Engineer: The target is the bacterial mitomycin resistance protein: MKTPDRKTVSQLEQLPNIGPAMGKDLRLLDIHHPRQLIGKDPFTLYSELCTLTKTRHDPCVIDVFMSVIHFMEGGEARPWWTFTDERKKRTGN

The starting nanobody, numbered sequentially along its chain, is: QLQLVESGGGLVQAGGSMRLSCAASRNVIILVWGWHRQAPGKQRELVAKIFDTSTRYADSVKGRFTISRDNTKNTVYLQMNSLKVEDTAVYYCAALLDDTLYLYWGQGTQVTVSS

Modelled complex:
Amino acid sequence: MKTPDRKTVSQLEQLPNIGPAMGKDLRLLDIHHPRQLIGKDPFTLYSELCTLTKTRHDPCVIDVFMSVIHFMEGGEARPWWTFTDERKKRTGN
Amino acid sequence: QLQLVESGGGLVQAGGSMRLSCAASRNVIILVWGWHRQAPGKQRELVAKIFDTSTRYADSVKGRFTISRDNTKNTVYLQMNSLKVEDTAVYYCAALLDDTLYLYWGQGTQVTVSS
């Protein structure tokens, strides 16, 4: 996992946990620059993605969104799976 | 250098209310304000954050705590109602600056809830 500098990232694929597939998904959500993630809700993004693609995505997509929002809002870069427990608490499962 | 000045902490009875304030020492544009807390023997956790009009709360404080901001005073508030003993912690404000995305932390204020 790459550990970029929050203050200098300019491309989505420079974000932690973001590869080409997730970059494409973020662009479907009209997110083209990392700064646009600040203030976003990972569960809302997931819901909107499922609606736009007419697909129920793997819940780990929420964990990836949590990780990049956390990073852009001042947190450290962490592997997405370290957010799984928080996701389960927030969803009630 | 930016300083965050916290106020409003102290001792309160369970079931009571308390309001925390945090002001930036200079006129800067704050993109995201947050309140975090650290109880004895535990890791620091997010309590609430606010970006523009969007707010998020830890599940443990939803319905009891309210974050708000006053942009004219560069100040964030945390209204804490129906306080519980488990809310006892050092509370820290955090500010993410708009232009630099640099994250600043306050020095913390103790909140103690007695039964």
């Amino acid at each position: 996992m790459k550990t970029p500098d929050r203050k200098t990232v300019s491309q989505l694929e420079q974000l932690p946990n973001i590869g080409p597939a997730m970059g494409k998904d973020l662009r479907l959500l009209d997110i083209h620059h990392p700064r646009q993630l600040i203030g976003k809700d990972p569960f809302t993004l997931y819901s909107e993605l499922c609606t736009l693609t007419k697909t129920r995505h793997d819940p780990c997509v929420i964990d990836v969104f949590m990780s990049v929002i956390h990073f852009m809002e001042g947190g450290e870069a962490r592997p997405w799976w370290t957010f799984t427990d928080e996701r389960k608490k927030r969803t009630g499962n | 250098q930016l300083q965050l000045v916290e106020s409003g902490g102290g001792l309160v009875q369970a079931g009571g209310s308390m309001r925390l304030s945090c002001a930036a020492s200079r006129n800067v544009i704050i993109l995201v304000w947050g309140w975090h807390r650290q109880a004895p023997g535990k890791q620091r956790e997010l309590v609430a954050k606010i970006f523009d009009t969007s707010t998020r709360y830890a599940d443990s404080v939803k319905g009891r705590f309210t974050i708000s901001r006053d942009n004219t005073k560069n100040t964030v508030y945390l209204q804490m109602n129906s306080l519980k003993v488990e809310d006892t912690a050092v509370y820290y404000c955090a500010a993410l600056l708009d232009d630099t995305l640099y994250l600043y932390w306050g020095q913390g204020t103790q909140v103690t809830v007695s039964s």

Analyst: Every structure and binding effect here is computed rather than measured.

Engineer: The first variant combines V32Y and R56S. Binder V32 in CDR1 grazes target I38, while R56 in CDR2 forms a salt bridge with target E86 and lies near the like-charged R90. Does binding survive intact?

Analyst: No, it is predicted to weaken sharply, and no reliable pose emerges. Tyrosine may be too bulky, or the salt bridge may be missed; the two effects can't be separated.

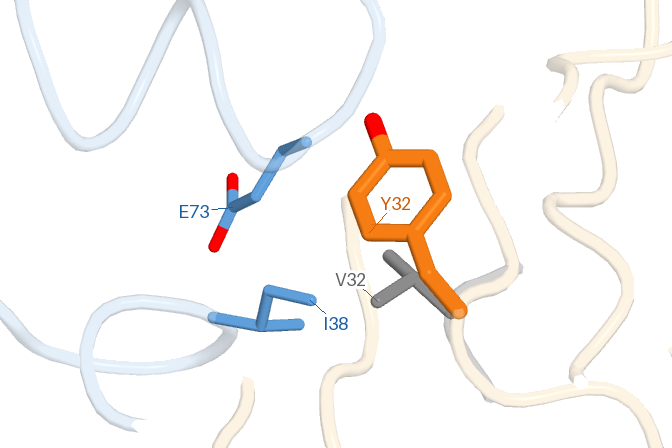
V32Y laid onto the earlier pose near I38 and E73, with the old side chain gray, the new one orange and target residues blue. Dashes in these pictures mark polar contacts in a single prediction; only those that persist from model to model count as bonds in the text.

Engineer: What would you expect from V32L alone, at that same light contact with target I38?

Analyst: Probably much stronger binding, so this becomes the working design. L32 packs against target E73, and binder R56 gains a salt bridge with target D41. Leucine's extra reach seems to fill space that valine leaves open.

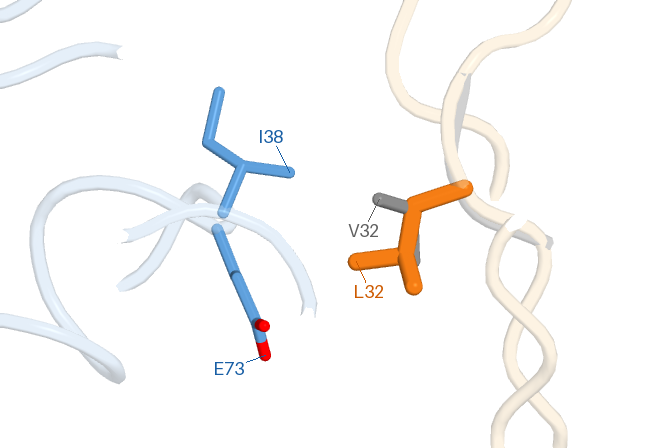
V32L with target I38 and E73.

Engineer: Binder L96 in CDR3 rests against target I38 and E73. What happens with L96Y?

Analyst: Predicted binding decreases. Tyrosine keeps both contacts, adds target R6, M72 and G74, and hydrogen-bonds to the M72 backbone. But binder D98 loses its backbone hydrogen bond to target R35, and binder L103 leaves G74, suggesting that the ring displaces its neighbors.

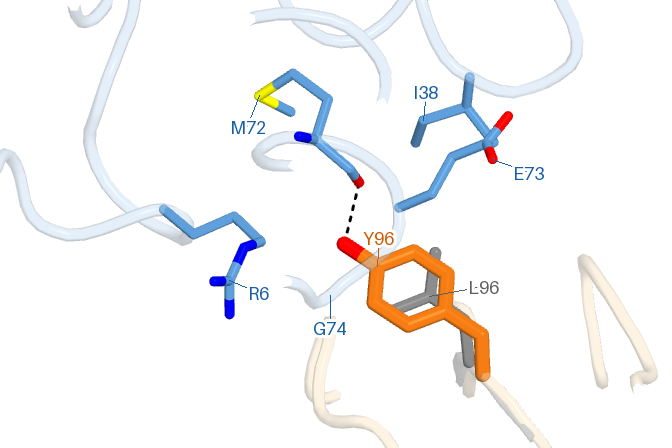
L96Y with target R6, I38, M72, E73 and G74.

Engineer: Can L96V, shortening that same leucine, be regarded as beneficial?

Analyst: No, it is predicted to be highly detrimental, with no dependable pose. Valine may be too short to reach the surface that leucine covers.

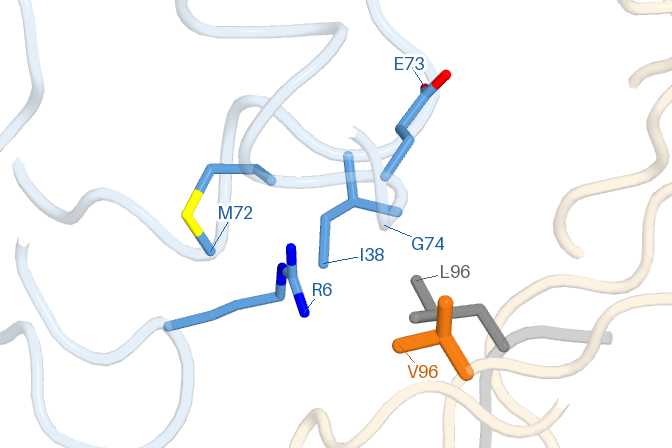
L96V with target R6, I38, M72, E73 and G74.

Engineer: Binder L32 touches target E73, and R56 packs and pairs with target D41. Does binding survive L32I plus R56S?

Analyst: It weakens in the prediction. I32 touches both I38 and E73, but S56 has no stable contact and binder L96 loses I38. Either substitution could be responsible.

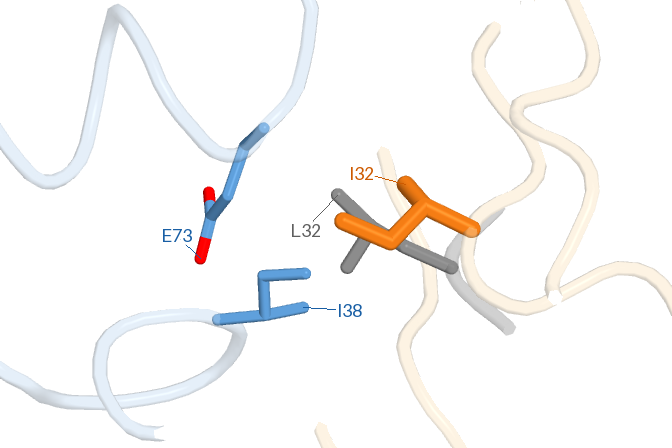
L32I with target I38 and E73.

Engineer: Binder Y102 in CDR3 only brushes target R6. What should Y102D do to binding, if anything?

Analyst: It is expected to strengthen it, and joins V32L in the working design. D102 forms a salt bridge with target K7, while binder L96 gains contact with R6 and binder L101 with I38. An acid plausibly suits this positively charged target loop.

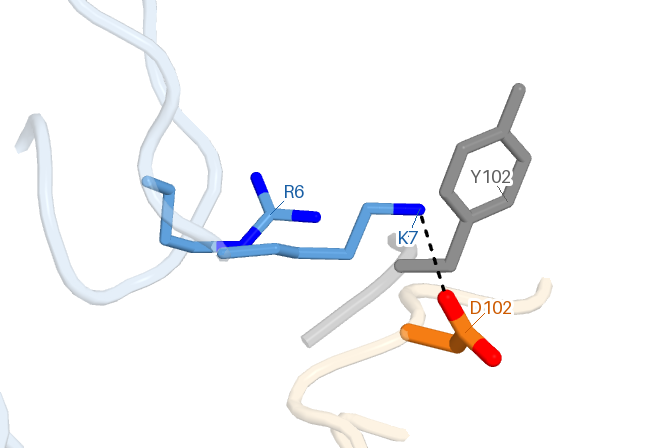
Y102D with target R6 and K7.

Engineer: Binder L101 in CDR3 lies against target R35 and I38 and makes a backbone hydrogen bond to R6. What happens with L101I?

Analyst: Computed binding decreases. Isoleucine keeps the hydrogen bond and R35 but trades I38 for packing against R6 and K7, and binder L96 loses R6. Branching nearer the backbone may draw it off the hydrophobic I38.

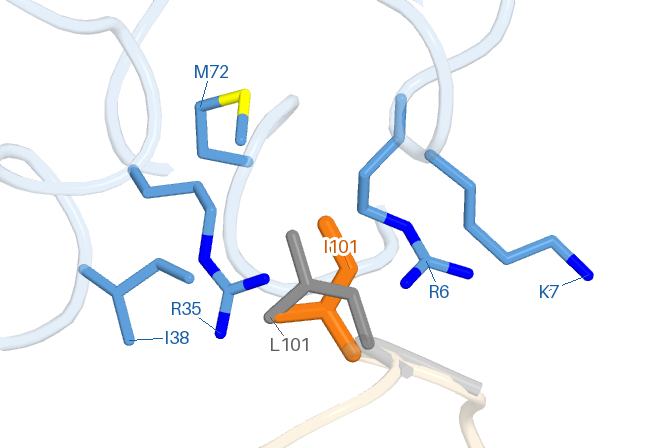
L101I with target R6, K7, R35, I38 and M72.

Engineer: Is L101D, placing an acid by those target arginines, beneficial?

Analyst: No, predicted binding is far weaker, and the pose is uncertain. The nearby positive charges apparently can't make up for losing leucine's nonpolar bulk.

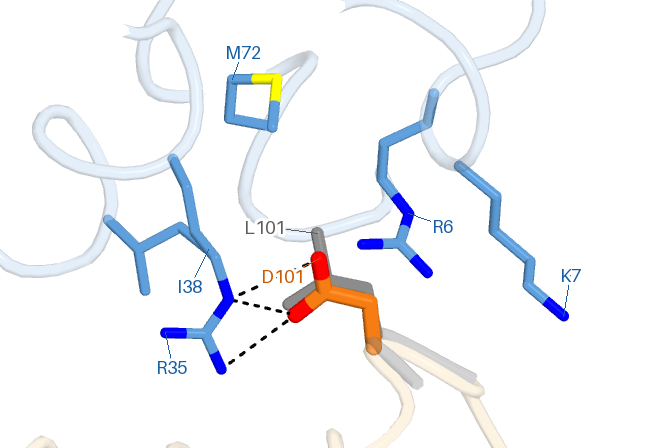
L101D with target R6, K7, R35, I38 and M72.

Engineer: Binder L31 in CDR1 shares target I38 with L101. Does binding withstand L31F together with L101G?

Analyst: No, it is predicted to weaken greatly, without a trustworthy pose. Glycine removes a packing side chain and may loosen CDR3, though phenylalanine could contribute too.

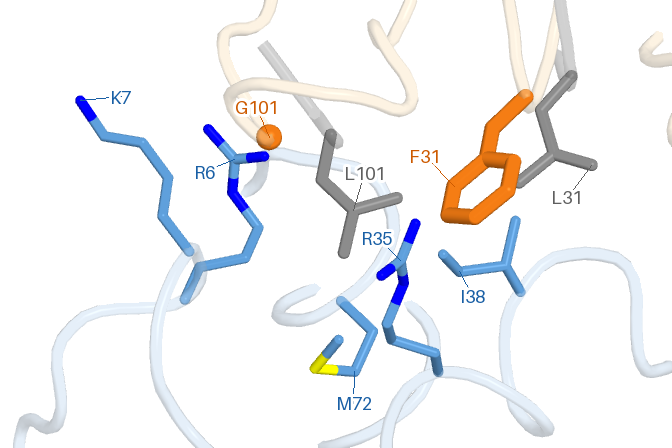
L101G and L31F with target R6, K7, R35, I38 and M72.

Engineer: Binder L96 now sits against target R6 and I38. What would you expect from L96E?

Analyst: Probably much weaker binding. E96 forms a salt bridge with R6 but gives up the packing, and binder R56 switches from target D41 to E73, away from R90. The new ion pair seems a poor exchange for nonpolar contact.

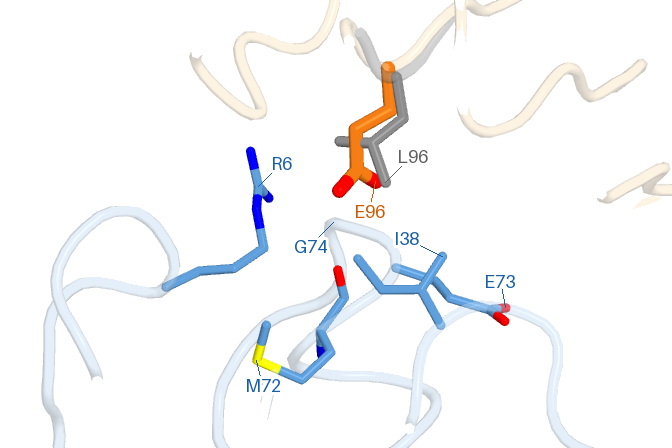
L96E with target R6, I38, M72, E73 and G74.

Engineer: Suppose L31F comes alone, replacing the leucine on target I38. What happens?

Analyst: Modelled binding decreases, though less than when paired with L101G. The ring keeps I38 and adds target R35, but binder L96 loses target R6. The extra bulk may disturb CDR3.

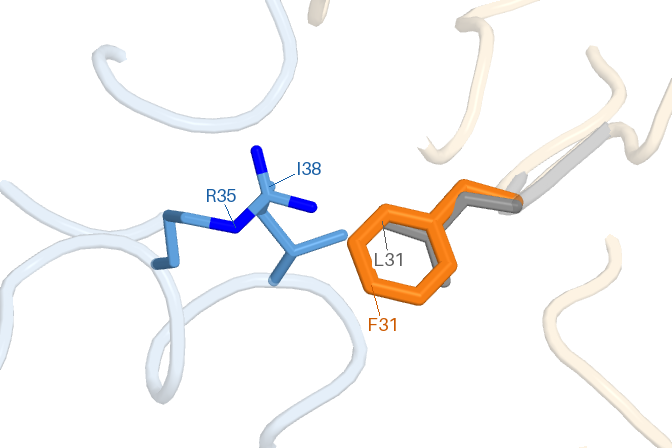
L31F with target R35 and I38.

Engineer: Binder F51 in CDR2 covers target I38 and G39. Can F51K be considered beneficial?

Analyst: No, it is predicted to be about neutral, so F51 stays. Lysine hydrogen-bonds to the I38 backbone, binder L32 gains I38, and binder K49 reaches target G39 and the K40 backbone. Meanwhile binder R56 leaves target D41 and R90, and L96 leaves target R6. Gains and losses may cancel.

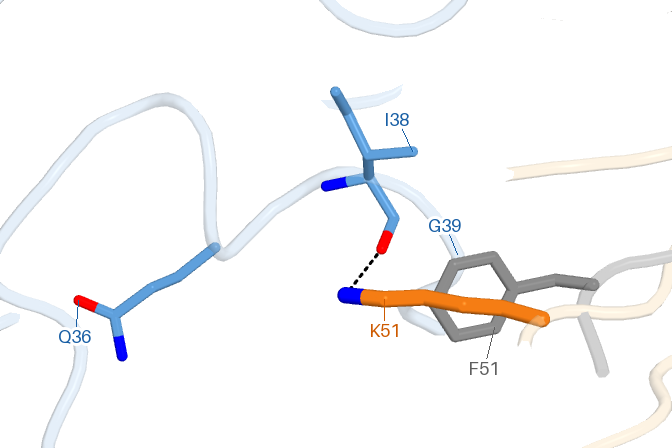
F51K with target Q36, I38 and G39.

Engineer: Binder R56 pairs with target D41 but sits near R90, and binder L96 touches target R6 and I38. Does binding survive R56L plus L96I intact?

Analyst: Yes, and it is predicted to improve, so both enter the working design. L56 packs against D41 and I96 against target E73. Binder L32 gains I38, and K49 gains target G39 and a hydrogen bond to the K40 backbone, although binder L103 leaves target G74. Relieving repulsion from R90 may help, but neither substitution can be credited alone.

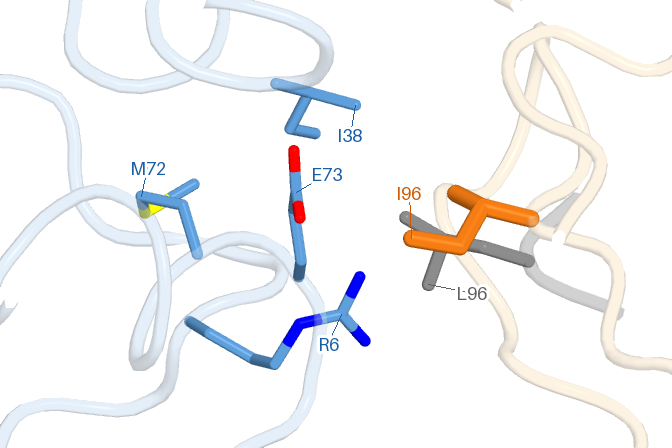
L96I with target R6, I38, M72 and E73.

Engineer: Binder L101 now contacts target K7, R35 and I38, still hydrogen-bonding to R6. What would L101Y do?

Analyst: It is expected to weaken binding severely. Tyrosine keeps all but K7, and binder L103 gains R6. However, binder K49 loses target G39 and K40, and binder F51 loses I38. The larger ring may tilt CDR2 away.

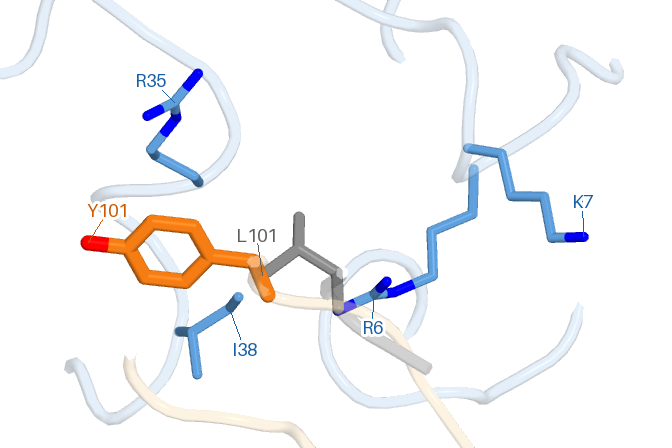
L101Y with target R6, K7, R35 and I38.

Engineer: Binder L32 now spans target I38 and E73. What happens with L32N?

Analyst: Predicted binding drops steeply. Asparagine retains only I38, and its polar amide is probably a poor replacement for leucine's nonpolar tip.

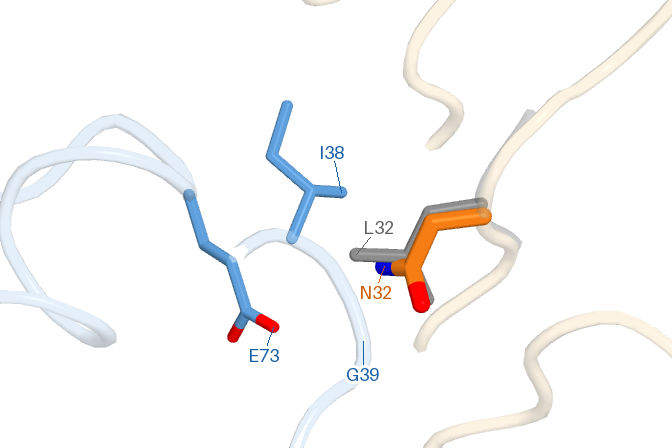
L32N with target I38, G39 and E73.

Engineer: Is L32I alone, keeping that position nonpolar, beneficial?

Analyst: No, it is computed to be strongly detrimental. Here isoleucine retains only target E73, while binder K49 loses target G39 and K40, and L56 loses target D41. Side-chain shape appears to matter as well as hydrophobicity.

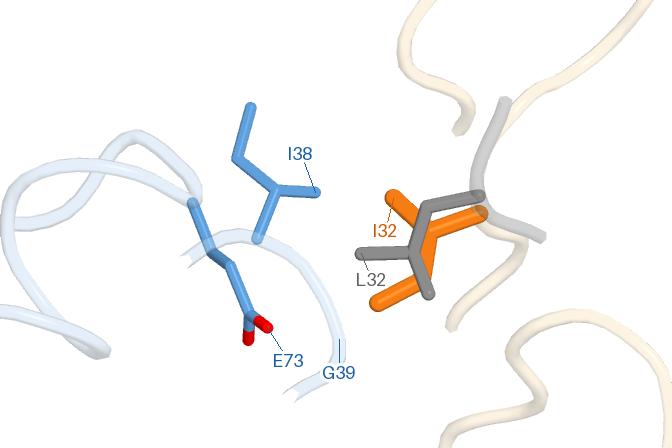
L32I with target I38, G39 and E73.

Engineer: Does binding hold up under L32K, at the same spot between target I38 and E73?

Analyst: No, it is predicted to weaken greatly. Lysine keeps both contacts and adds a salt bridge with E73, while binder F51 loses I38. The contacts don't explain so large a drop, though partly burying a charge may be costly.

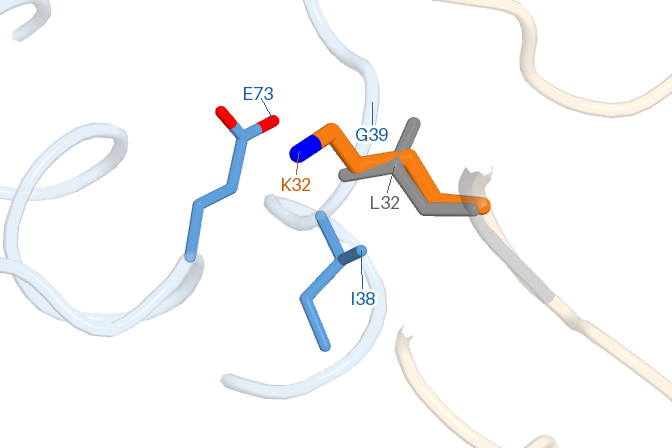
L32K with target I38, G39 and E73.

Engineer: Binder L31 still rests on target I38. What would you expect from L31K?

Analyst: Probably weaker binding. Lysine keeps I38, but binder D98 loses its salt bridge with target R35, perhaps because the added positive charge disturbs that pair.

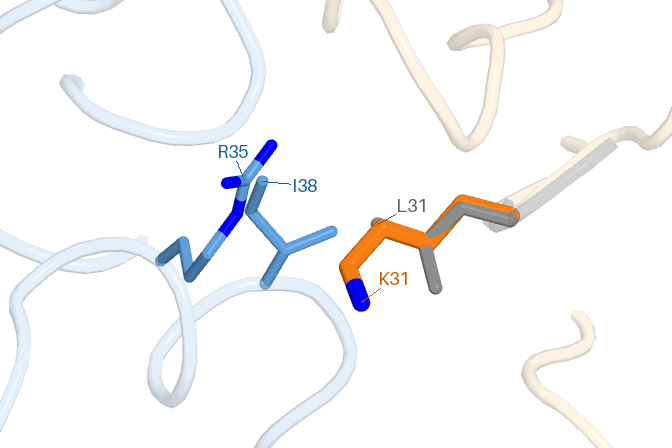
L31K with target R35 and I38.

Engineer: Which design comes out best overall?

Analyst: The one carrying V32L, R56L, L96I and Y102D. It has a confidently modelled interface and is predicted to bind far better than the start: QLQLVESGGGLVQAGGSMRLSCAASRNVIILLWGWHRQAPGKQRELVAKIFDTSTLYADSVKGRFTISRDNTKNTVYLQMNSLKVEDTAVYYCAAILDDTLDLYWGQGTQVTVSS

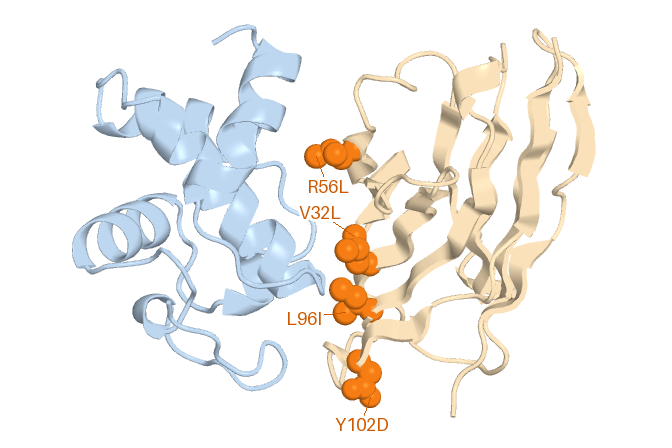
The final complex, with the target pale blue, the binder pale orange and side chains that differ from the start as orange spheres.

Engineer: What does this target want from a binder?

Analyst: The predictions favor closely fitted nonpolar side chains around target I38, in a loop, and E73, in a helix. That means leucine at binder positions 31, 32 and 101, and leucine or isoleucine at 96, the latter seen only alongside leucine at 56. Position 51 accepts phenylalanine or lysine.

Around that core, they favor complementary charges. Binder D102 pairs with target K7, and the final model also pairs binder D98 with R35, K49 with E73, and framework D59 with R90, though those three binder positions are never varied.

They disfavor aromatic rings at 31, 96 and 101, valine at 32 or 96, and isoleucine at 32 or 101. They also disfavor the polar or charged replacements tried at these four core positions, even where a new salt bridge forms.